A nanobody against DNA polymerase III subunit gamma/tau

This site on DNA polymerase III subunit gamma/tau from Weeksellaceae presents two kinds of chemistry on one mostly helical surface. A binder has to cover aromatic and aliphatic side chains while accommodating the histidines, amides and charged groups beside them. All structures and changes in binding described here come from computation, and none has been measured.

Target sequence: MPNSHFTETDLQTEWKWFLDQIQQKDIVIYNAISGFKVHKEDEDLIRIFYPSDTAKSEFDKVSHDFLNHFRHKVHNYRFRVEYKMDAVNLKKEIVTKRSLFEKYVQINPVLKELDDLFKLDLS

Starting nanobody: EVQLVESGGGVVQPGGSLRLSCAASGFTLSDYEMSWVRQAPGKGPEWVSRIYQSGFFKYYADSVKGRFTISRDNSKNTLYLQMNSLRPEDTALYYCARWDDDTGEEDSSSQGTLVTVSS

Structure prediction before any mutation:
């Protein structure tokens, strides 16, 4: 089968689409994998960074789906995939809704009253 | 020994329905991407539908989208294609195929069952 060139943009577009689909189908898998980083590292190499073995185990349930979808989408069946754990860097970019809410409460105390009344979920 | 045995083909009037089955032995269906392929007389093969390993994702060719449904029953190790609103252009030999992720090719297929849609 012919193998077409694909770009980092192709990969990011399809990864984002995949995450959106998973979010609708299985929130547990989504929560485990939403922080993964997927990158084109070479013409024939995709590297997937994951934060823990537990998260990787959830991705394994759907990894073939994503990769086969992407292969068909870009008409490339020869690329290799490598997995690498990066527990430190993948967890540092998360800003919790609660942390942001606490900053807003300092600026506007009415938000605290609304949170108490409606039990706003800012996590 | 990998085997795929299909059934359910036949002759049907336009607008009718058929359900194709593909029973697998020698492997677990959910470990593989599975597909239905059709080949009309004098034409090349067309991938009609795919179901990926998790079952969360399915693909349909534009020509059958909204009319055909791929599914599987893992307890029976059987793949299905429900074909509704059949048209004369759906007339073809239909077979199921197993996809090999490593080679990017189908590595096993059933022999095929003829579906004829005629008025």
């Amino acid at each position: 089968m012919p193998n077409s060139h694909f770009t980092e943009t192709d990969l990011q577009t399809e990864w984002k689409w995949f995450l959106d689909q998973i979010q609708q189908k299985d929130i547990v898998i989504y929560n485990a994998i939403s922080g993964f980083k997927v990158h084109k590292e070479d013409e024939d190499l995709i590297r997937i960074f994951y934060p823990s073995d537990t998260a990787k185990s959830e991705f394994d349930k759907v990894s073939h789906d994503f990769l086969n979808h992407f292969r068909h989408k870009v008409h490339n069946y020869r690329f290799r995939v490598e997995y690498k754990m990066d527990a430190v860097n993948l967890k540092k970019e998360i800003v919790t809704k609660r942390s942001l809410f606490e900053k807003y409460v300092q600026i506007n105390p009415v938000l605290k009253e609304l949170d108490d009344l409606f039990k706003l979920d800012l996590s | 020994e990998v085997q795929l045995v299909e059934s359910g083909g036949g002759v049907v009037q336009p607008g009718g329905s058929l359900r194709l089955s593909c029973a697998a032995s020698g492997f677990t269906l959910s470990d593989y991407e599975m597909s239905w392929v059709r080949q009309a007389p004098g034409k090349g093969p067309e991938w009609v539908s795919r179901i990926y390993q998790s079952g969360f994702f399915k693909y349909y060719a534009d020509s059958v989208k909204g009319r055909f449904t791929i599914s599987r029953d893992n307890s029976k190790n059987t793949l299905y294609l429900q074909m509704n609103s059949l048209r004369p252009e759906d007339t073809a030999l239909y077979y199921c195929a197993r996809w090999d992720d490593d080679t990017g090719e189908e590595d096993s297929s059933s022999q095929g069952t003829l579906v004829t849609v005629s008025s």

Numbering is sequential along each chain and follows no antibody scheme. Substitutions are always in the binder. Each candidate is made from, and compared with, the template, meaning the best design so far.

1. The substitutions are R to A at position 50 and Y to N at position 52. The arginine hydrogen-bonds to target H72, and the tyrosine lies against target D65, N68, H69 and H72. Predicted binding is far weaker. The model finds no reliable placement for the binder, possibly because shortening both side chains removes too much support around H72.

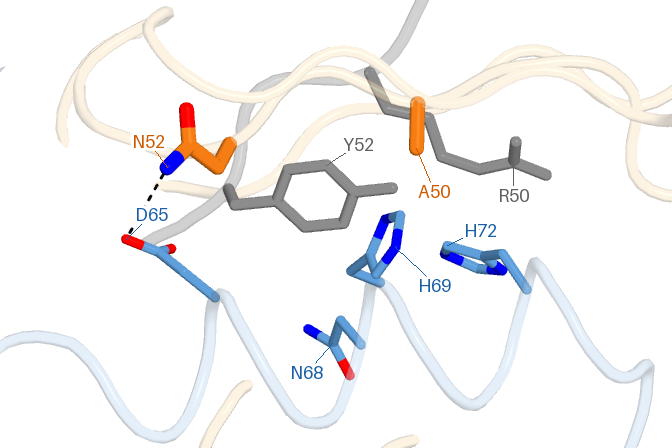
R to A at position 50 and Y to N at position 52 beside target D65, N68, H69 and H72, with old side chains gray, new ones orange and target residues blue. The close-ups each come from a single predicted structure, whose polar contacts are dashed; only those that persist from model to model count as bonds in the text.

2. This candidate has F to G at position 56 and D to N at position 101. The phenylalanine covers target I22, K25, D26, I29 and V62, while the aspartate hydrogen-bonds to target H64 and N68. The pair is computed to be highly unfavorable. No dependable complex emerges. Losing the ring is a plausible cause, though the lost charge may also matter.

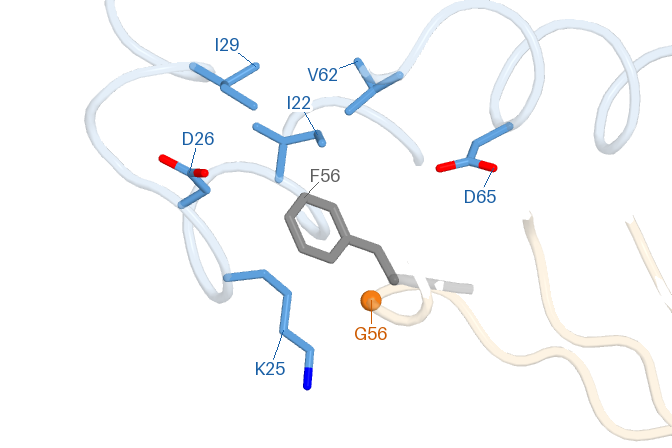
F to G at position 56, near target I22, K25, D26, I29 and V62.

3. F to Y at position 56 accompanies G to A at position 104, where the glycine only grazes target M1 and Y77. Predicted binding is stronger, and this becomes the template. Binder Y56 gives up target I22 and I29 but hydrogen-bonds to D26, and binder A104 rests on target Y77. Either gain could outweigh the loss of a hydrogen bond from binder Q53 to target N68.

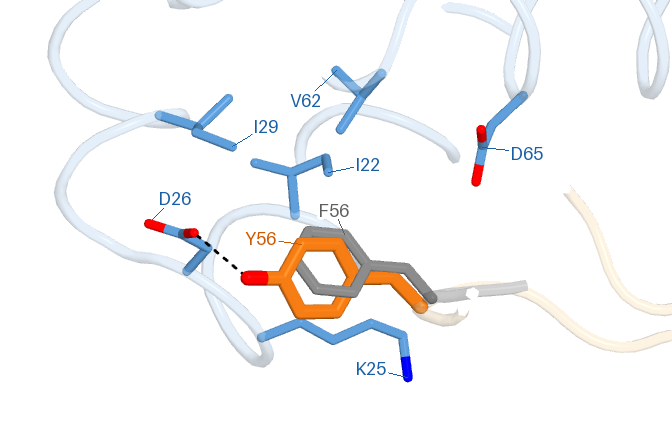
F to Y at position 56, near target I22, K25, D26, I29 and V62.

4. F to I at position 57 replaces a ring touching target W17, F18, Q21, I22 and D65. The candidate is a better predicted binder and is carried forward. Isoleucine keeps all those contacts except I22, which binder Y56 picks up. The smaller side chain may let its neighbor settle closer.

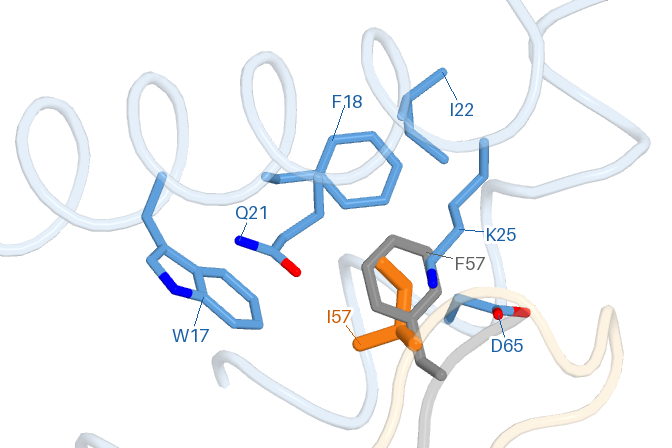
F to I at position 57, among target W17, F18, Q21, I22 and D65.

5. R to G at position 50 and D to T at position 101 replace the hydrogen-bond partners of target H72 and of target H64 and N68, respectively. Together they are expected to reduce affinity. The glycine makes no lasting contact, and the threonine merely rests against H64. Binder W47 now meets H72, but apparently cannot make up for the missing interactions.

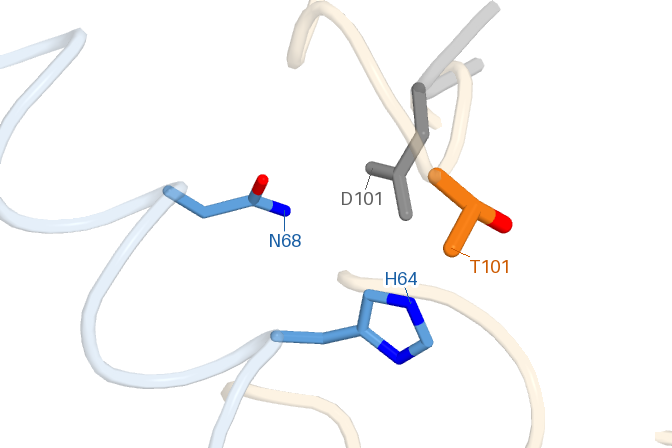
D to T at position 101, beside target H64 and N68.

6. Y to L at position 52 exchanges the ring spanning target D65, N68, H69 and H72 for a branched chain. Predicted binding is essentially unchanged, so the template stays. Leucine retains D65 and H69. Binder Y59 gains a hydrogen bond to target H69 as binder R50 loses its bond to H72, perhaps an even trade.

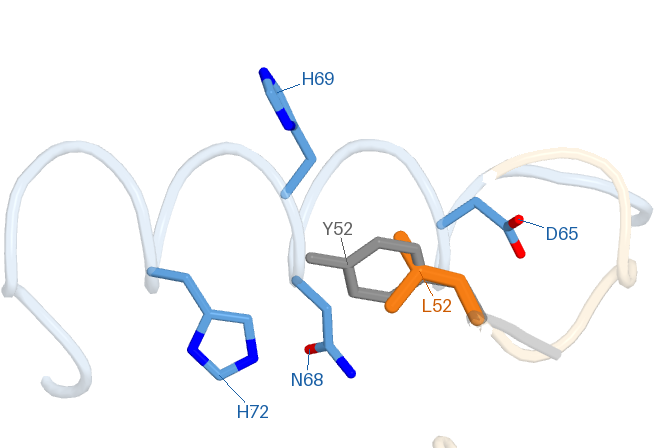
Y to L at position 52, against target D65, N68, H69 and H72.

7. D to E at position 102 lengthens a side chain with no persistent target contact. The substitution is computed to be neutral and is not kept. Glutamate just brushes target M1, probably too lightly to matter.

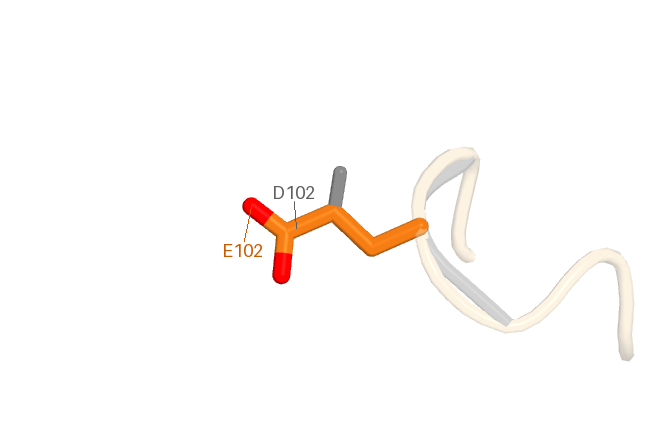
D to E at position 102, with no target residue close enough to show.

8. R to T at position 50 is paired with S to Y at position 54. The arginine contacts target H72, and the serine hydrogen-bonds to target D65 through both backbone and side chain. By the model, this candidate is much less likely to bind. Its placement is uncertain. A large ring may not fit the serine's space, but that cannot be separated from losing the arginine.

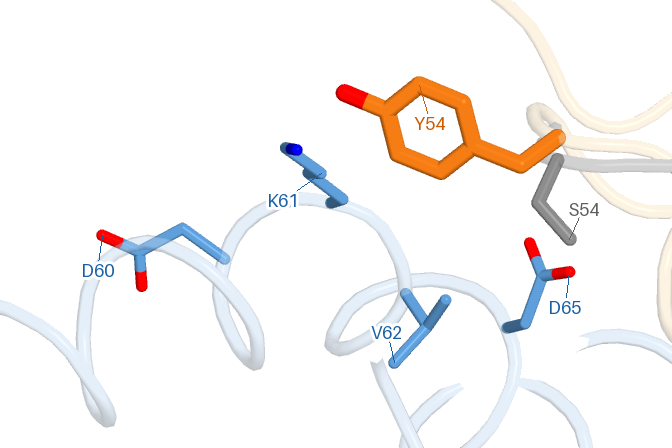
S to Y at position 54, near target D60, K61, V62 and D65.

9. G to A at position 55 adds a methyl group to a residue that only skims target D65. Predicted binding is weaker. Alanine makes the same faint contact, so the contacts offer no explanation. The loop may need a backbone shape that glycine adopts more easily.

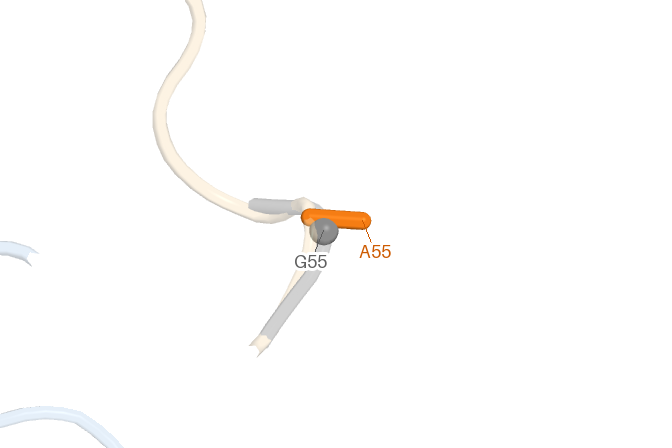
G to A at position 55, with no target residue near enough to draw.

10. I to Y at position 57 puts a phenol where isoleucine meets target W17, F18, Q21 and D65. This is a far poorer predicted binder. Tyrosine nevertheless keeps those contacts and adds a hydrogen bond to target H69. One possibility is that burying its hydroxyl costs more than the bond returns.

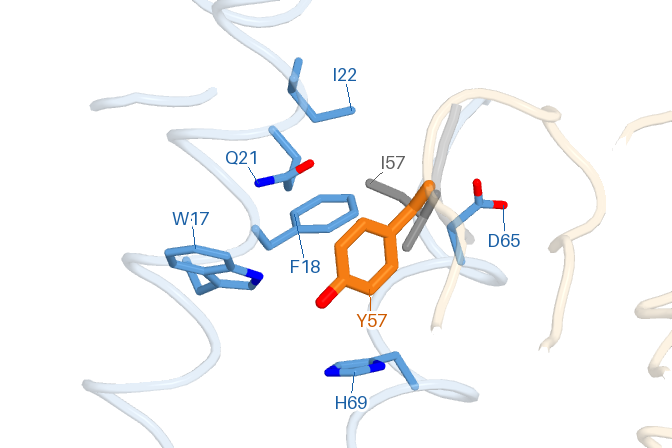
I to Y at position 57, among target W17, F18, Q21, D65 and H69.

11. R to S at position 50 shortens the side chain that lies against and hydrogen-bonds to target H72. The substitution is expected to reduce affinity sharply. Serine has no stable contact, and binder Y56 and I57 lose touch with target I22 and D65, respectively. The arginine's reach seems to help seat the wider interface.

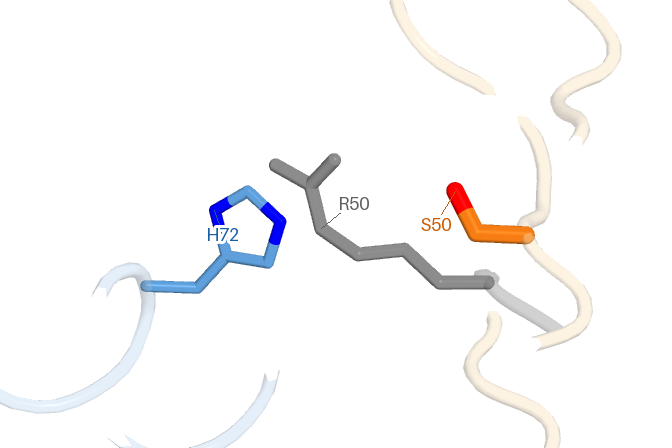
R to S at position 50, beside target H72.

12. The candidate combines R to L at position 50 with Y to H at position 52. Both old residues touch target H72, and the tyrosine also meets D65, N68 and H69. The combination is computed to be unfavorable. Leucine reaches H72 without a hydrogen bond, the new histidine misses it, and binder Q53 loses its backbone bond to target D65. A looser fit along this helix may be responsible.

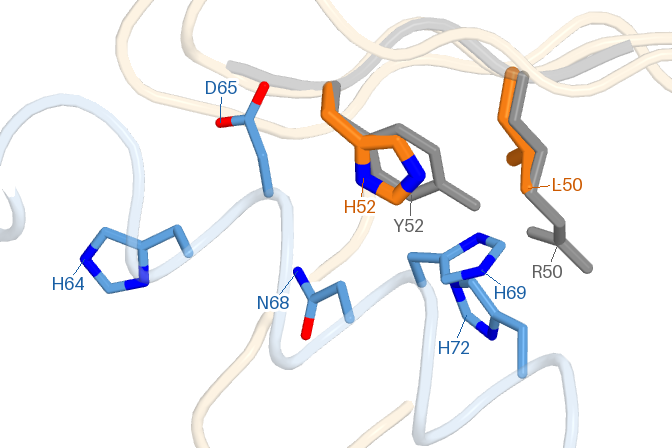
R to L at position 50 and Y to H at position 52, along target D65, N68, H69 and H72.

13. Y to L at position 52 comes with I to F at position 57. The tyrosine contacts target D65, N68, H69 and H72, and the isoleucine contacts target W17, F18, Q21 and D65. The pair is expected to enhance affinity and enters the template. Phenylalanine regains target I22, and binder Y59 hydrogen-bonds to target H69, although binder R50 and Q53 lose hydrogen bonds. Leucine alone is neutral in candidate 6, and isoleucine is preferred alongside binder Y52 in candidate 4, so the two positions appear to be coupled.

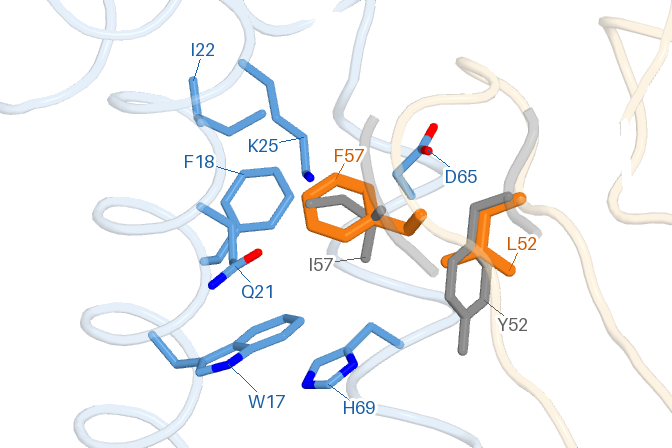
Y to L at position 52 and I to F at position 57, with target W17, F18, I22, D65 and H69.

14. Y to D at position 56 is combined with D to N at position 101. The tyrosine covers target K25 and V62 and bonds to D26, while the original aspartate bonds to target H64 and N68. Predicted binding is much weaker. Binder D56 touches only K25, and binder N101 bonds only to N68. Lost contacts and repulsion from target D26 could both contribute.

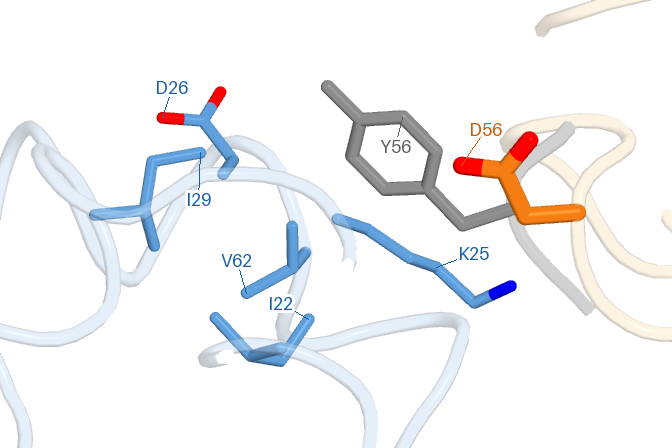
Y to D at position 56, near target K25, D26 and V62.

15. Q to R at position 53 alters a contact with target H64, and F to Y at position 57 alters the ring on target W17, F18, Q21, I22 and D65. The candidate is far less likely to bind, by the model. There is no trustworthy bound structure to inspect. The result fits the poor showing of tyrosine in candidate 10, though the arginine may share the blame.

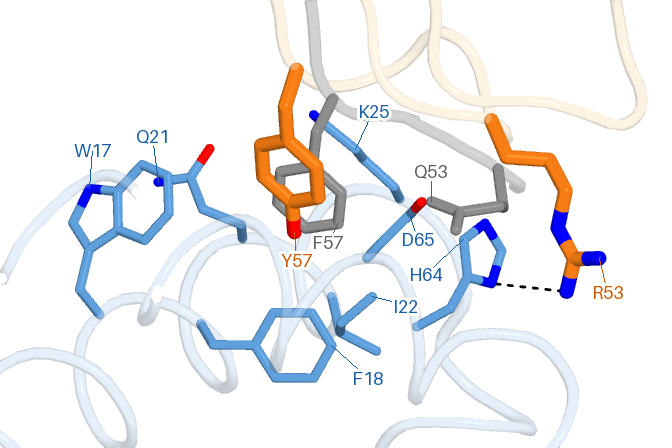
Q to R at position 53 and F to Y at position 57, with target W17, F18, Q21, H64 and D65.

16. A to S at position 104 adds a hydroxyl to the residue resting on target Y77. Predicted binding is about the same, and alanine stays. Serine keeps the contact, suggesting that either small side chain serves here.

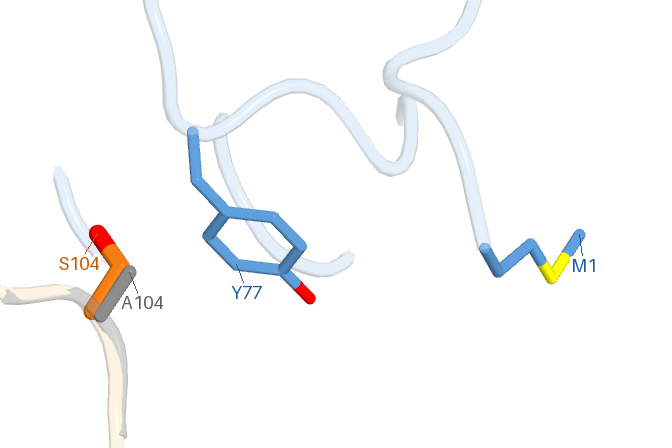
A to S at position 104, beside target M1 and Y77.

17. The substitutions are L to Y at position 52, which touches target D65 and H69, and D to Y at position 101, which bonds to target H64 and N68. They are computed to be strongly unfavorable. Binder Y52 recovers target N68 and H72. Binder Y101 bonds to H64 and reaches target R71, but lacks the hydrogen bond to N68. That loss, the missing charge or the renewed pairing of binder Y52 and F57 may outweigh the added contact.

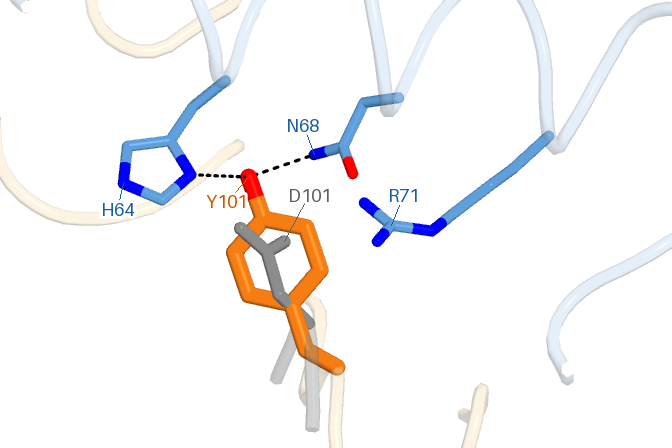
D to Y at position 101, against target H64, N68 and R71.

18. F to L at position 57 replaces the ring contacting target W17, F18, Q21, I22 and D65. Expected affinity hardly changes, and the template is retained. Leucine keeps W17, F18 and Q21, which may be the essential part of this patch.

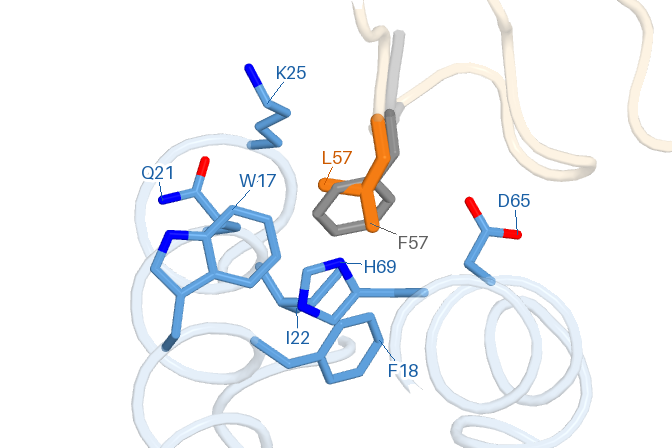
F to L at position 57, among target W17, F18, Q21, I22 and D65.

The best design overall is candidate 13, a far better predicted binder than the start, with a confidently modelled interface. It carries Y to L at position 52, F to Y at position 56 and G to A at position 104. Position 57 is back to its original phenylalanine.

Final nanobody: EVQLVESGGGVVQPGGSLRLSCAASGFTLSDYEMSWVRQAPGKGPEWVSRILQSGYFKYYADSVKGRFTISRDNSKNTLYLQMNSLRPEDTALYYCARWDDDTAEEDSSSQGTLVTVSS

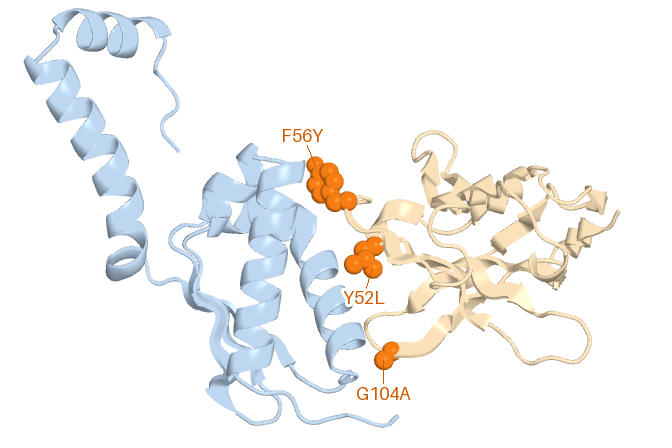
The whole final complex, with the target pale blue, the binder pale orange and side chains that differ from the start as orange spheres.

The predictions favor a nonpolar side chain at binder position 57, against target W17 and F18. With leucine at position 52, phenylalanine or leucine suits it best. They also favor tyrosine at position 56, bonding to target D26, together with alanine or serine at position 104 against target Y77, although the separate contributions of these two positions are unknown.

Along the target's polar helix, the favored design keeps binder R50 against target H72, binder S54 bonded to target D65, and binder D101 bonded to target H64 and N68. The evidence for positions 54 and 101 comes only from paired substitutions. Binder E33, Y59 and W99 also contact this helix but are never varied. The predictions argue against shortening position 50, replacing the glycine at 55 with alanine, or placing tyrosine at 57, and they disfavor every combination tried that removes the ring at 56 or the aspartate at 101.